Engineer: The target is the putative catalytic core domain of a MazG NTP pyrophosphohydrolase from Streptomycetaceae.

Target sequence: MWRWLEREQPVGGREGLLLRVLKLSEEVGEVAEAVIGATGQNPRKGTTHTWDDVGAELCDVALTALVALRTLTPEPGRVFAHHLARVADRSLTTDS

Starting binder: DDEEELEEELEELAEEMEELSEEIREEASQGEVSMSLLIRAFIAMQKMNEYLIEVDLSDDPDADDLERKAKRFRRRFLRFLQRVLSRA

A model of the two together, with the target as the first chain:
Amino acid sequence: MWRWLEREQPVGGREGLLLRVLKLSEEVGEVAEAVIGATGQNPRKGTTHTWDDVGAELCDVALTALVALRTLTPEPGRVFAHHLARVADRSLTTDS
Amino acid sequence: DDEEELEEELEELAEEMEELSEEIREEASQGEVSMSLLIRAFIAMQKMNEYLIEVDLSDDPDADDLERKAKRFRRRFLRFLQRVLSRA
Repeated sequence: MWRWLEREQPVGGREGLLLRVLKLSEEVGEVAEAVIGATGQNPRKGTTHTWDDVGAELCDVALTALVALRTLTPEPGRVFAHHLARVADRSLTTDS
Repeated sequence: DDEEELEEELEELAEEMEELSEEIREEASQGEVSMSLLIRAFIAMQKMNEYLIEVDLSDDPDADDLERKAKRFRRRFLRFLQRVLSRA
């Protein structure tokens, strides 16, 4: 799973990270479009997207975030897994 | 009730993005783009995302054309930033 991401040759340094954050911003806009399309809230076009399309856009957001993380660490999978464990632990201890 | 407001909003956003592009190009030619200018680019992207939500929810007969134009401006702005900043 993480081998592909580790082989990716991102634009390095500060500029590479900033490009990924700007790309992430654009992709969040695409999630909003897909949700509007899946809920039929566009009065001109109606339903234009499926919930699978929303899921795909969310995957794009996640992948772009991981590519951005790769510019900060050579081991993005380990960093993500560690953070995920911390978030999950907080959810189990504070979600009462 | 208000006519042409979506078109005027897009023209203002597009002009802002063009001005940012010129400022970014100039700073990039000097070797480094400032963080404050990049934050302004992020804000401009967020404004365009909000504009596209307004267009998606609008029943204005021009909305499909404005959506296409706005997406084109957003895509071109991002491609420009990618080219200029990939020299890192």

Analyst: All structures and binding changes here are computed, not measured in the lab.

Engineer: Briefly, what do L38F and L78F do to predicted binding?

Analyst: They improve it and become the baseline. In binder helix 2, Phe38 still meets target Leu18. In helix 3, Phe78 keeps target Leu22 and Lys23 but leaves Glu26. Larger rings may cover this hydrophobic patch better, though neither mutation is isolated.

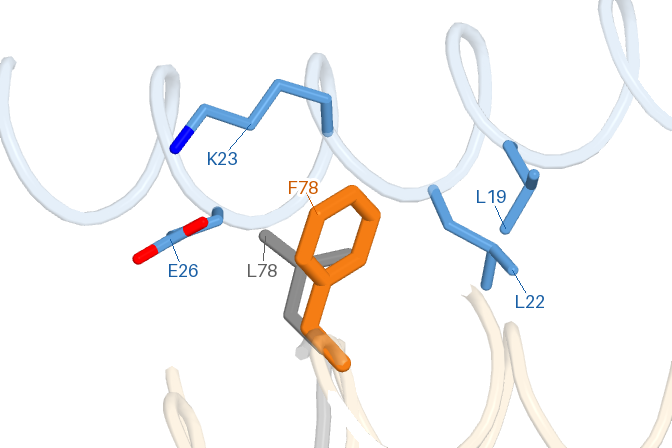
L78F near target Leu19, Leu22, Lys23 and Glu26, with the old side chain gray, the new one orange and target residues blue. Here and below, any dashes link polar atoms that lie close in one sampled model; some don't hold up in repeat predictions, and the text doesn't count them.

Engineer: What is the predicted consequence of M35L with D64A?

Analyst: Decline. Position 35 in helix 2 loses target Leu18, and position 64 in helix 3 gives up salt bridges to target Arg44 and Lys45. Either loss could matter.

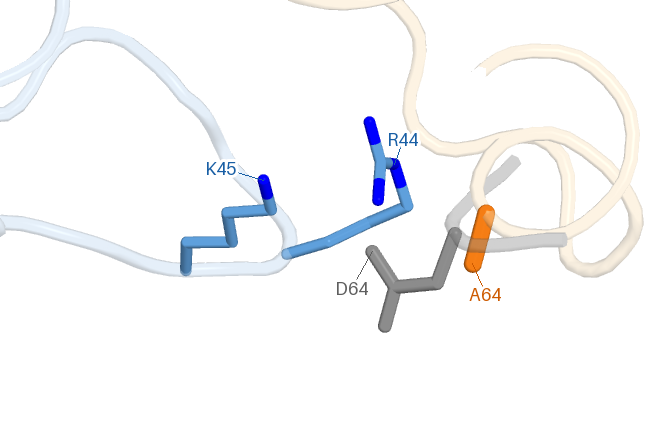
D64A beside target Arg44 and Lys45.

Engineer: Do D56P, S58N and F78L leave affinity intact?

Analyst: No, predicted affinity drops. Pro56 and the loop's Asn58 keep their backbone hydrogen bonds to target Asn42 and Arg44. However, proline may strain the end of helix 2, and F78L undoes part of the earlier winning pair.

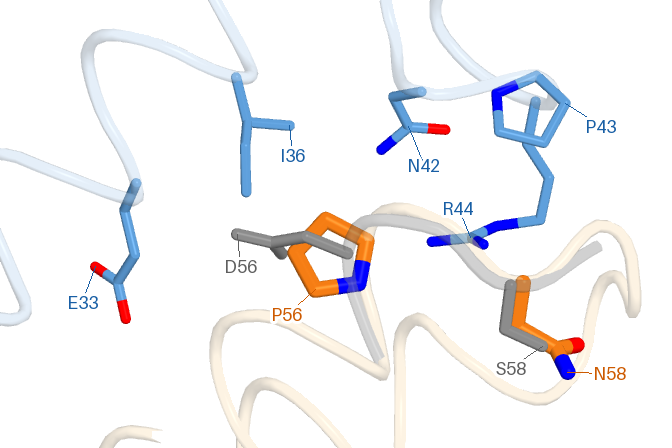
D56P and S58N with target Glu33, Ile36 and Asn42 to Arg44.

Engineer: Is A41M expected to enhance or reduce affinity?

Analyst: It is expected to enhance it, and joins the baseline. Ala41 in helix 2 only grazes target Leu22, whereas methionine rests against it. The longer nonpolar chain probably fills spare room.

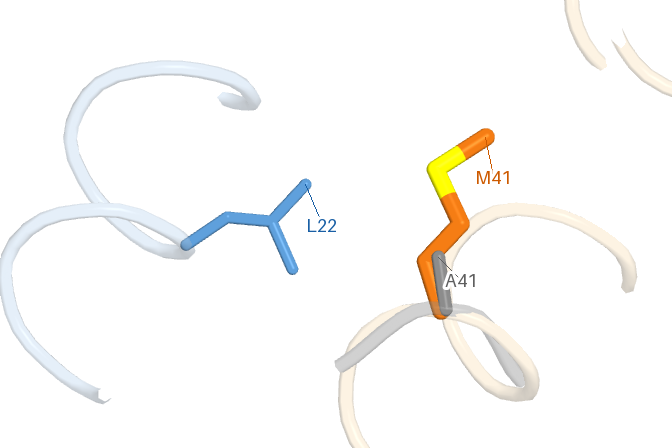
A41M beside target Leu22.

Engineer: Do V33I, E50A and L81V raise affinity over the baseline?

Analyst: Yes, in the prediction, and all are kept. Val81 in helix 3 settles against target Leu22, which Leu81 hardly reached. The loop's Ile33 retains a backbone hydrogen bond to target Arg14, and position 50 in helix 2 has no lasting contact either way. Better packing is plausible, but credit cannot be divided.

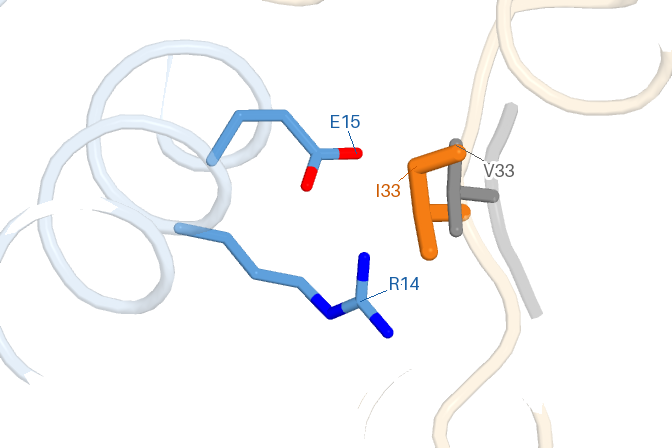
V33I near target Arg14 and Glu15.

Engineer: Is binding diminished with M35I, I53H and D59P?

Analyst: No, it is predicted to be about the same, so the baseline stays. Ile35 loosens on target Leu18. His53 in helix 2 keeps target Ala32 and Ile36 and adds a hydrogen bond to the Gly29 backbone. The loop's Pro59 meets target Pro43, as aspartate did. Gains and losses may cancel.

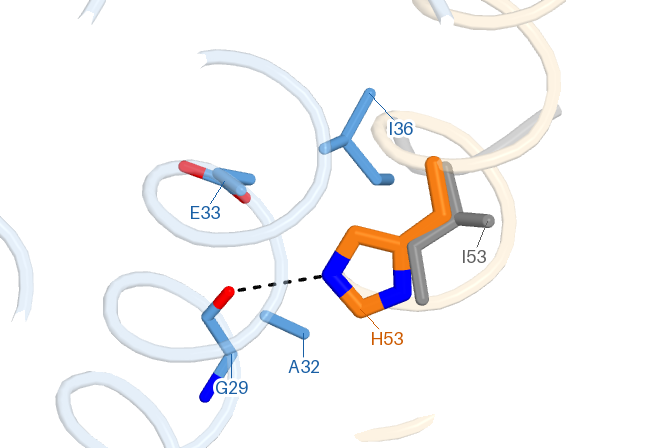
I53H with target Gly29, Ala32, Glu33 and Ile36.

Engineer: What about I33W, F42L and N49R?

Analyst: They impair predicted binding. Trp33 trades its hydrogen bond to target Arg14 for contact with Leu18. In helix 2, Leu42 leaves target Val21 and Ser25 for Leu22, while Arg49 swaps a hydrogen bond to the Ser25 backbone for salt bridges to Glu26 and Glu33. The added charge pairs apparently do not cover the losses.

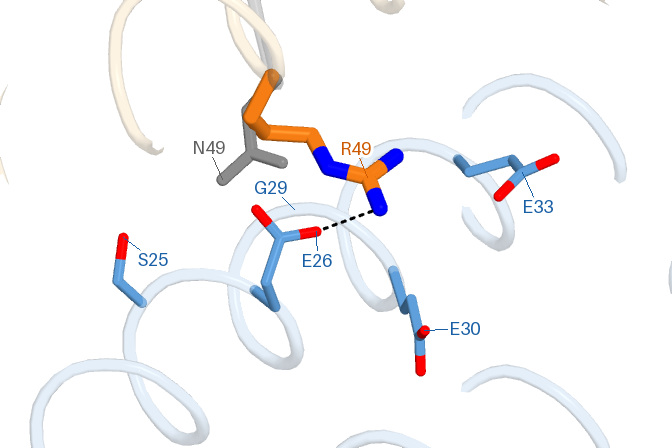
N49R among target Ser25, Glu26, Gly29, Glu30 and Glu33.

Engineer: A verdict on M35I and I53H without the proline?

Analyst: Decline, as modelled. Ile35 loses target Leu18, His53 touches Gly29 without a hydrogen bond, and binder Glu32 loses its salt bridge to target Arg14. Why distant Pro59 would offset this is unclear.

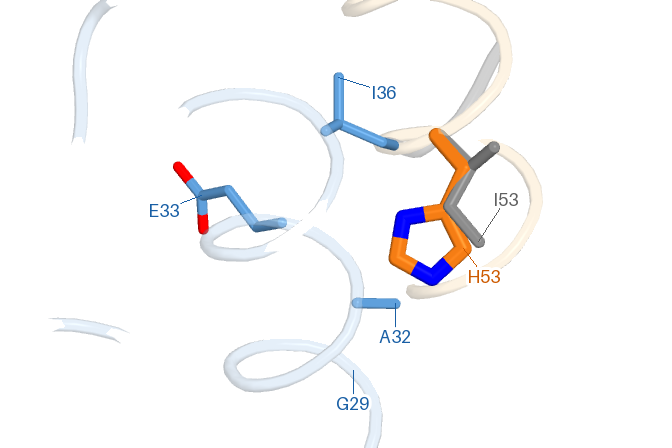
I53H near target Gly29, Ala32, Glu33 and Ile36.

Engineer: Does affinity survive G31M, F38I and S58I?

Analyst: No, predicted affinity falls sharply. Ile38 holds target Leu18 but not Val21, and Ile58 shifts its backbone hydrogen bond from target Arg44 to Asn42. The loop's Met31 finds no stable partner, and losing glycine may restrict that turn. Both ends of the interface are disturbed, so the cause is uncertain.

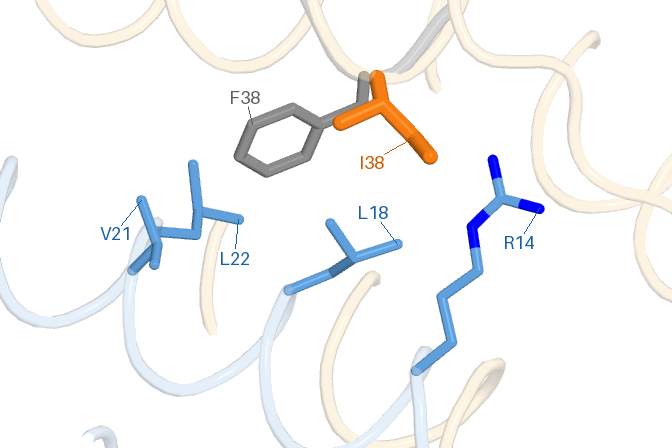
F38I with target Arg14, Leu18, Val21 and Leu22.

Engineer: Should F38Y, I53M and R74N enhance or reduce affinity?

Analyst: They are expected to reduce it. Tyr38 keeps target Leu18 but exchanges Val21 for Leu22, and Met53 preserves isoleucine's contacts. In helix 3, Asn74 loses arginine's salt bridge to target Glu26. A short, neutral side chain probably suits that acidic stretch poorly.

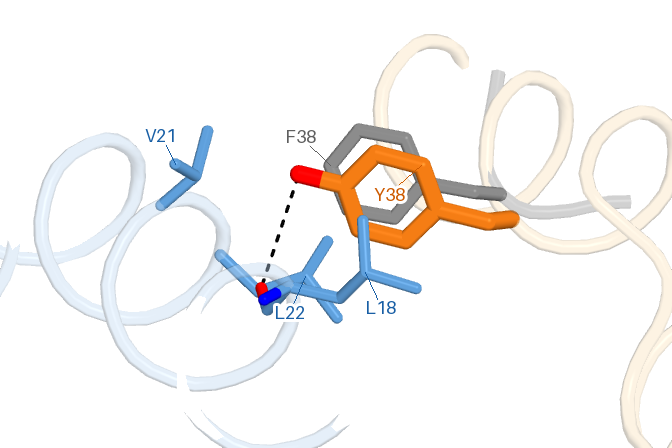
F38Y beside target Leu18, Val21 and Leu22.

Engineer: Do M35I, N49Y and R74Q bind better than the baseline?

Analyst: No, predicted binding is far weaker. Ile35 moves from target Leu18 to Trp2, and Gln74 loses Glu26. Tyr49 lies across target Ser25, Glu26 and Gly29 without asparagine's hydrogen bond. Bulk may fit badly where the helices approach closely.

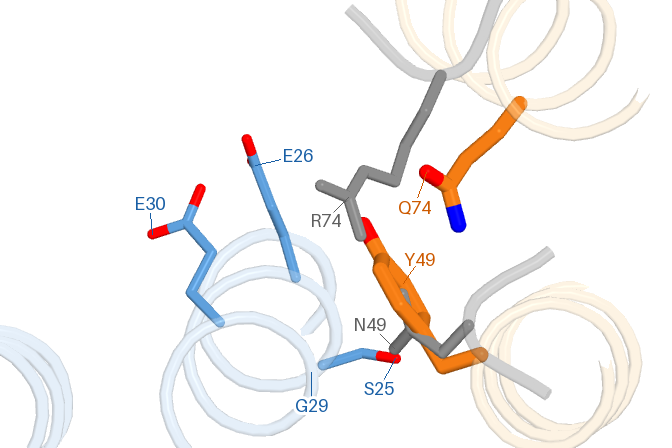
N49Y and R74Q with target Ser25, Glu26, Gly29 and Glu30.

Engineer: Do E32S, I33V and D56L diminish binding?

Analyst: No, the prediction is about level, and the baseline stands. The loop's Ser32 loses the salt bridge to target Arg14, while Val33 keeps the backbone bond. Leu56 removes a negative charge near target Glu33 and touches it and Ile36, but drops the hydrogen bond to Asn42. Relieved repulsion may balance the losses.

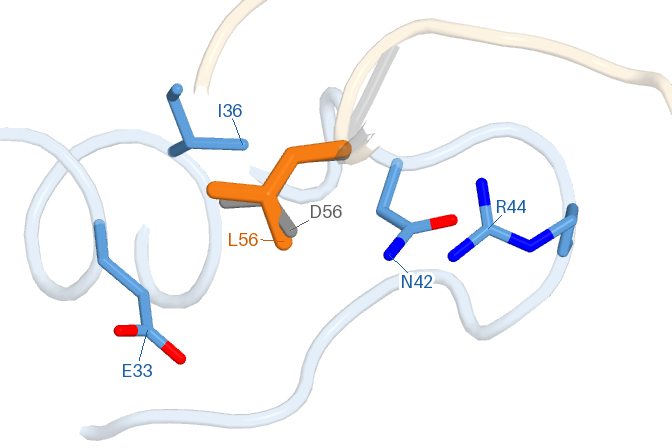
D56L with target Glu33, Ile36, Asn42 and Arg44.

Engineer: Briefly, D59P alone?

Analyst: No clear predicted effect, so it is not kept. Either residue sits against target Pro43, suggesting this loop position does not need its charge.

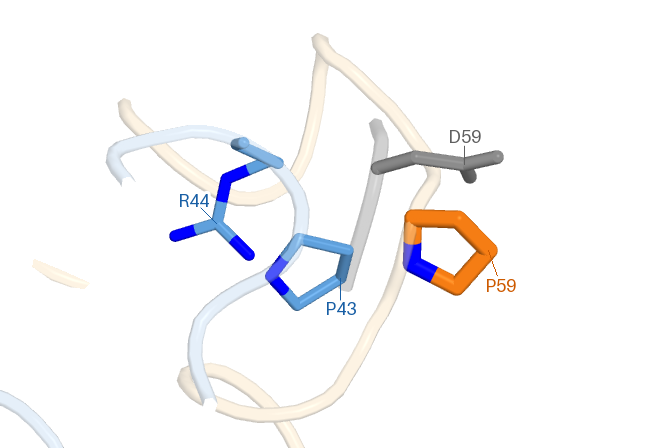
D59P beside target Pro43 and Arg44.

Engineer: How would you sum up L85R?

Analyst: A predicted decline. Near the end of helix 3, leucine only brushes target Glu15 and Leu19. Arginine contacts both, plus Val11, yet forms no salt bridge. Meanwhile binder Phe42 loses target Val21 and Phe78 loses Leu19, so the long, charged chain may unsettle the packing.

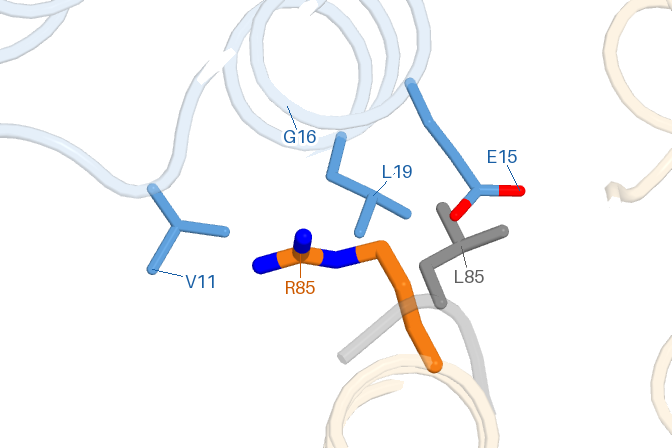
L85R with target Val11, Glu15, Gly16 and Leu19.

Engineer: Is affinity preserved with F38D, F42Y and K71V?

Analyst: No, it is predicted to drop. Asp38 gains a salt bridge to target Arg14 but loses Val21 and puts charge against Leu18, which is probably costly. Tyr42 loses target Ser25, and Val71 in helix 3 forfeits lysine's salt bridge to target Glu33.

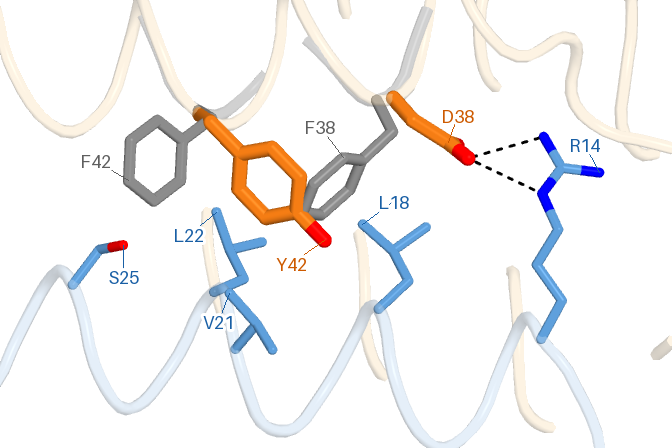
F42Y and F38D with target Arg14, Leu18, Val21, Leu22 and Ser25.

Engineer: Which way are M35I, M45R and E67K expected to move affinity?

Analyst: The expectation is a large reduction. Ile35 leaves target Leu18 for Arg14. In helix 2, Arg45 pairs with target Glu26 but abandons methionine's packing on Leu22 and Ser25. In helix 3, Lys67 attracts target Glu33 but now repels Lys45, reversing glutamate's situation. The new salt bridges seem poor compensation.

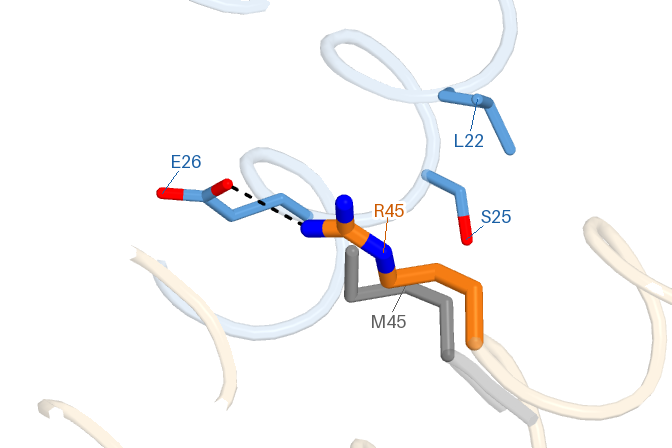
M45R near target Leu22, Ser25 and Glu26.

Engineer: Do L52I, D56A and K71R enhance affinity over the baseline?

Analyst: Yes, predicted affinity rises, and they are carried forward. In helix 2, Ile52 reaches target Glu33, where leucine had no consistent contact. Ala56 removes the like charge near Glu33 and makes backbone hydrogen bonds to target Asn42 and Arg44. Arg71 keeps the salt bridge to Glu33, and binder Arg74 joins it. Together they plausibly suit this acidic site better.

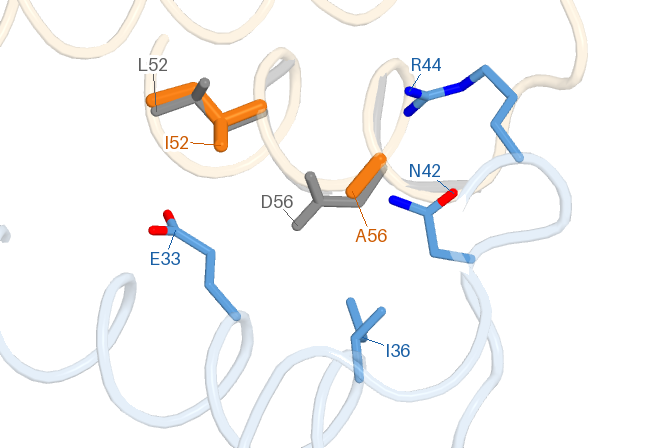
D56A and L52I with target Glu33, Ile36, Asn42 and Arg44.

Engineer: Which design is best overall?

Analyst: That last one, combining V33I, L38F, A41M, E50A, L52I, D56A, K71R, L78F and L81V. It is predicted to bind far better than the start, with a confidently modelled interface.

Final binder: DDEEELEEELEELAEEMEELSEEIREEASQGEISMSLFIRMFIAMQKMNAYIIEVALSDDPDADDLERKARRFRRRFFRFVQRVLSRA

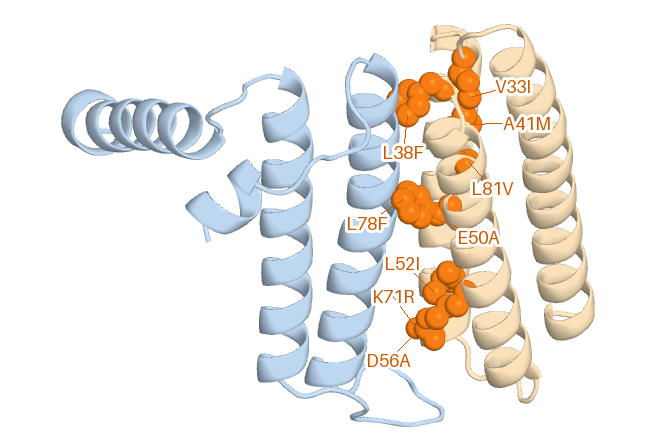
The final complex, with the target pale blue, the binder pale orange and side chains changed from the start as orange spheres.

Engineer: What does this target want from a binder?

Analyst: The predictions favor nonpolar cover over target Leu18, Leu19, Val21 and Leu22, supplied by binder Met35, Phe38, Met41, Phe42, Met45, Phe78, Val81 and Leu85. Further along, they favor compact, polar Asn49 by target Ser25 and Gly29, and hydrophobic Ile53 and Leu57 on target Ile36.

Target Glu26 and Glu33 suit arginines at binder positions 71 and 74, with a neutral residue at 56. The target's Asn42 to Lys45 loop takes backbone hydrogen bonds from binder positions 55, 56 and 58, and salt bridges from Asp64 and Glu67.

The predictions argue against charge at binder positions 38, 45 and 85, bulk at 49, and giving up Met35 or Arg74. Apart from A41M and L85R, these preferences are inferred from grouped mutations and modelled contacts.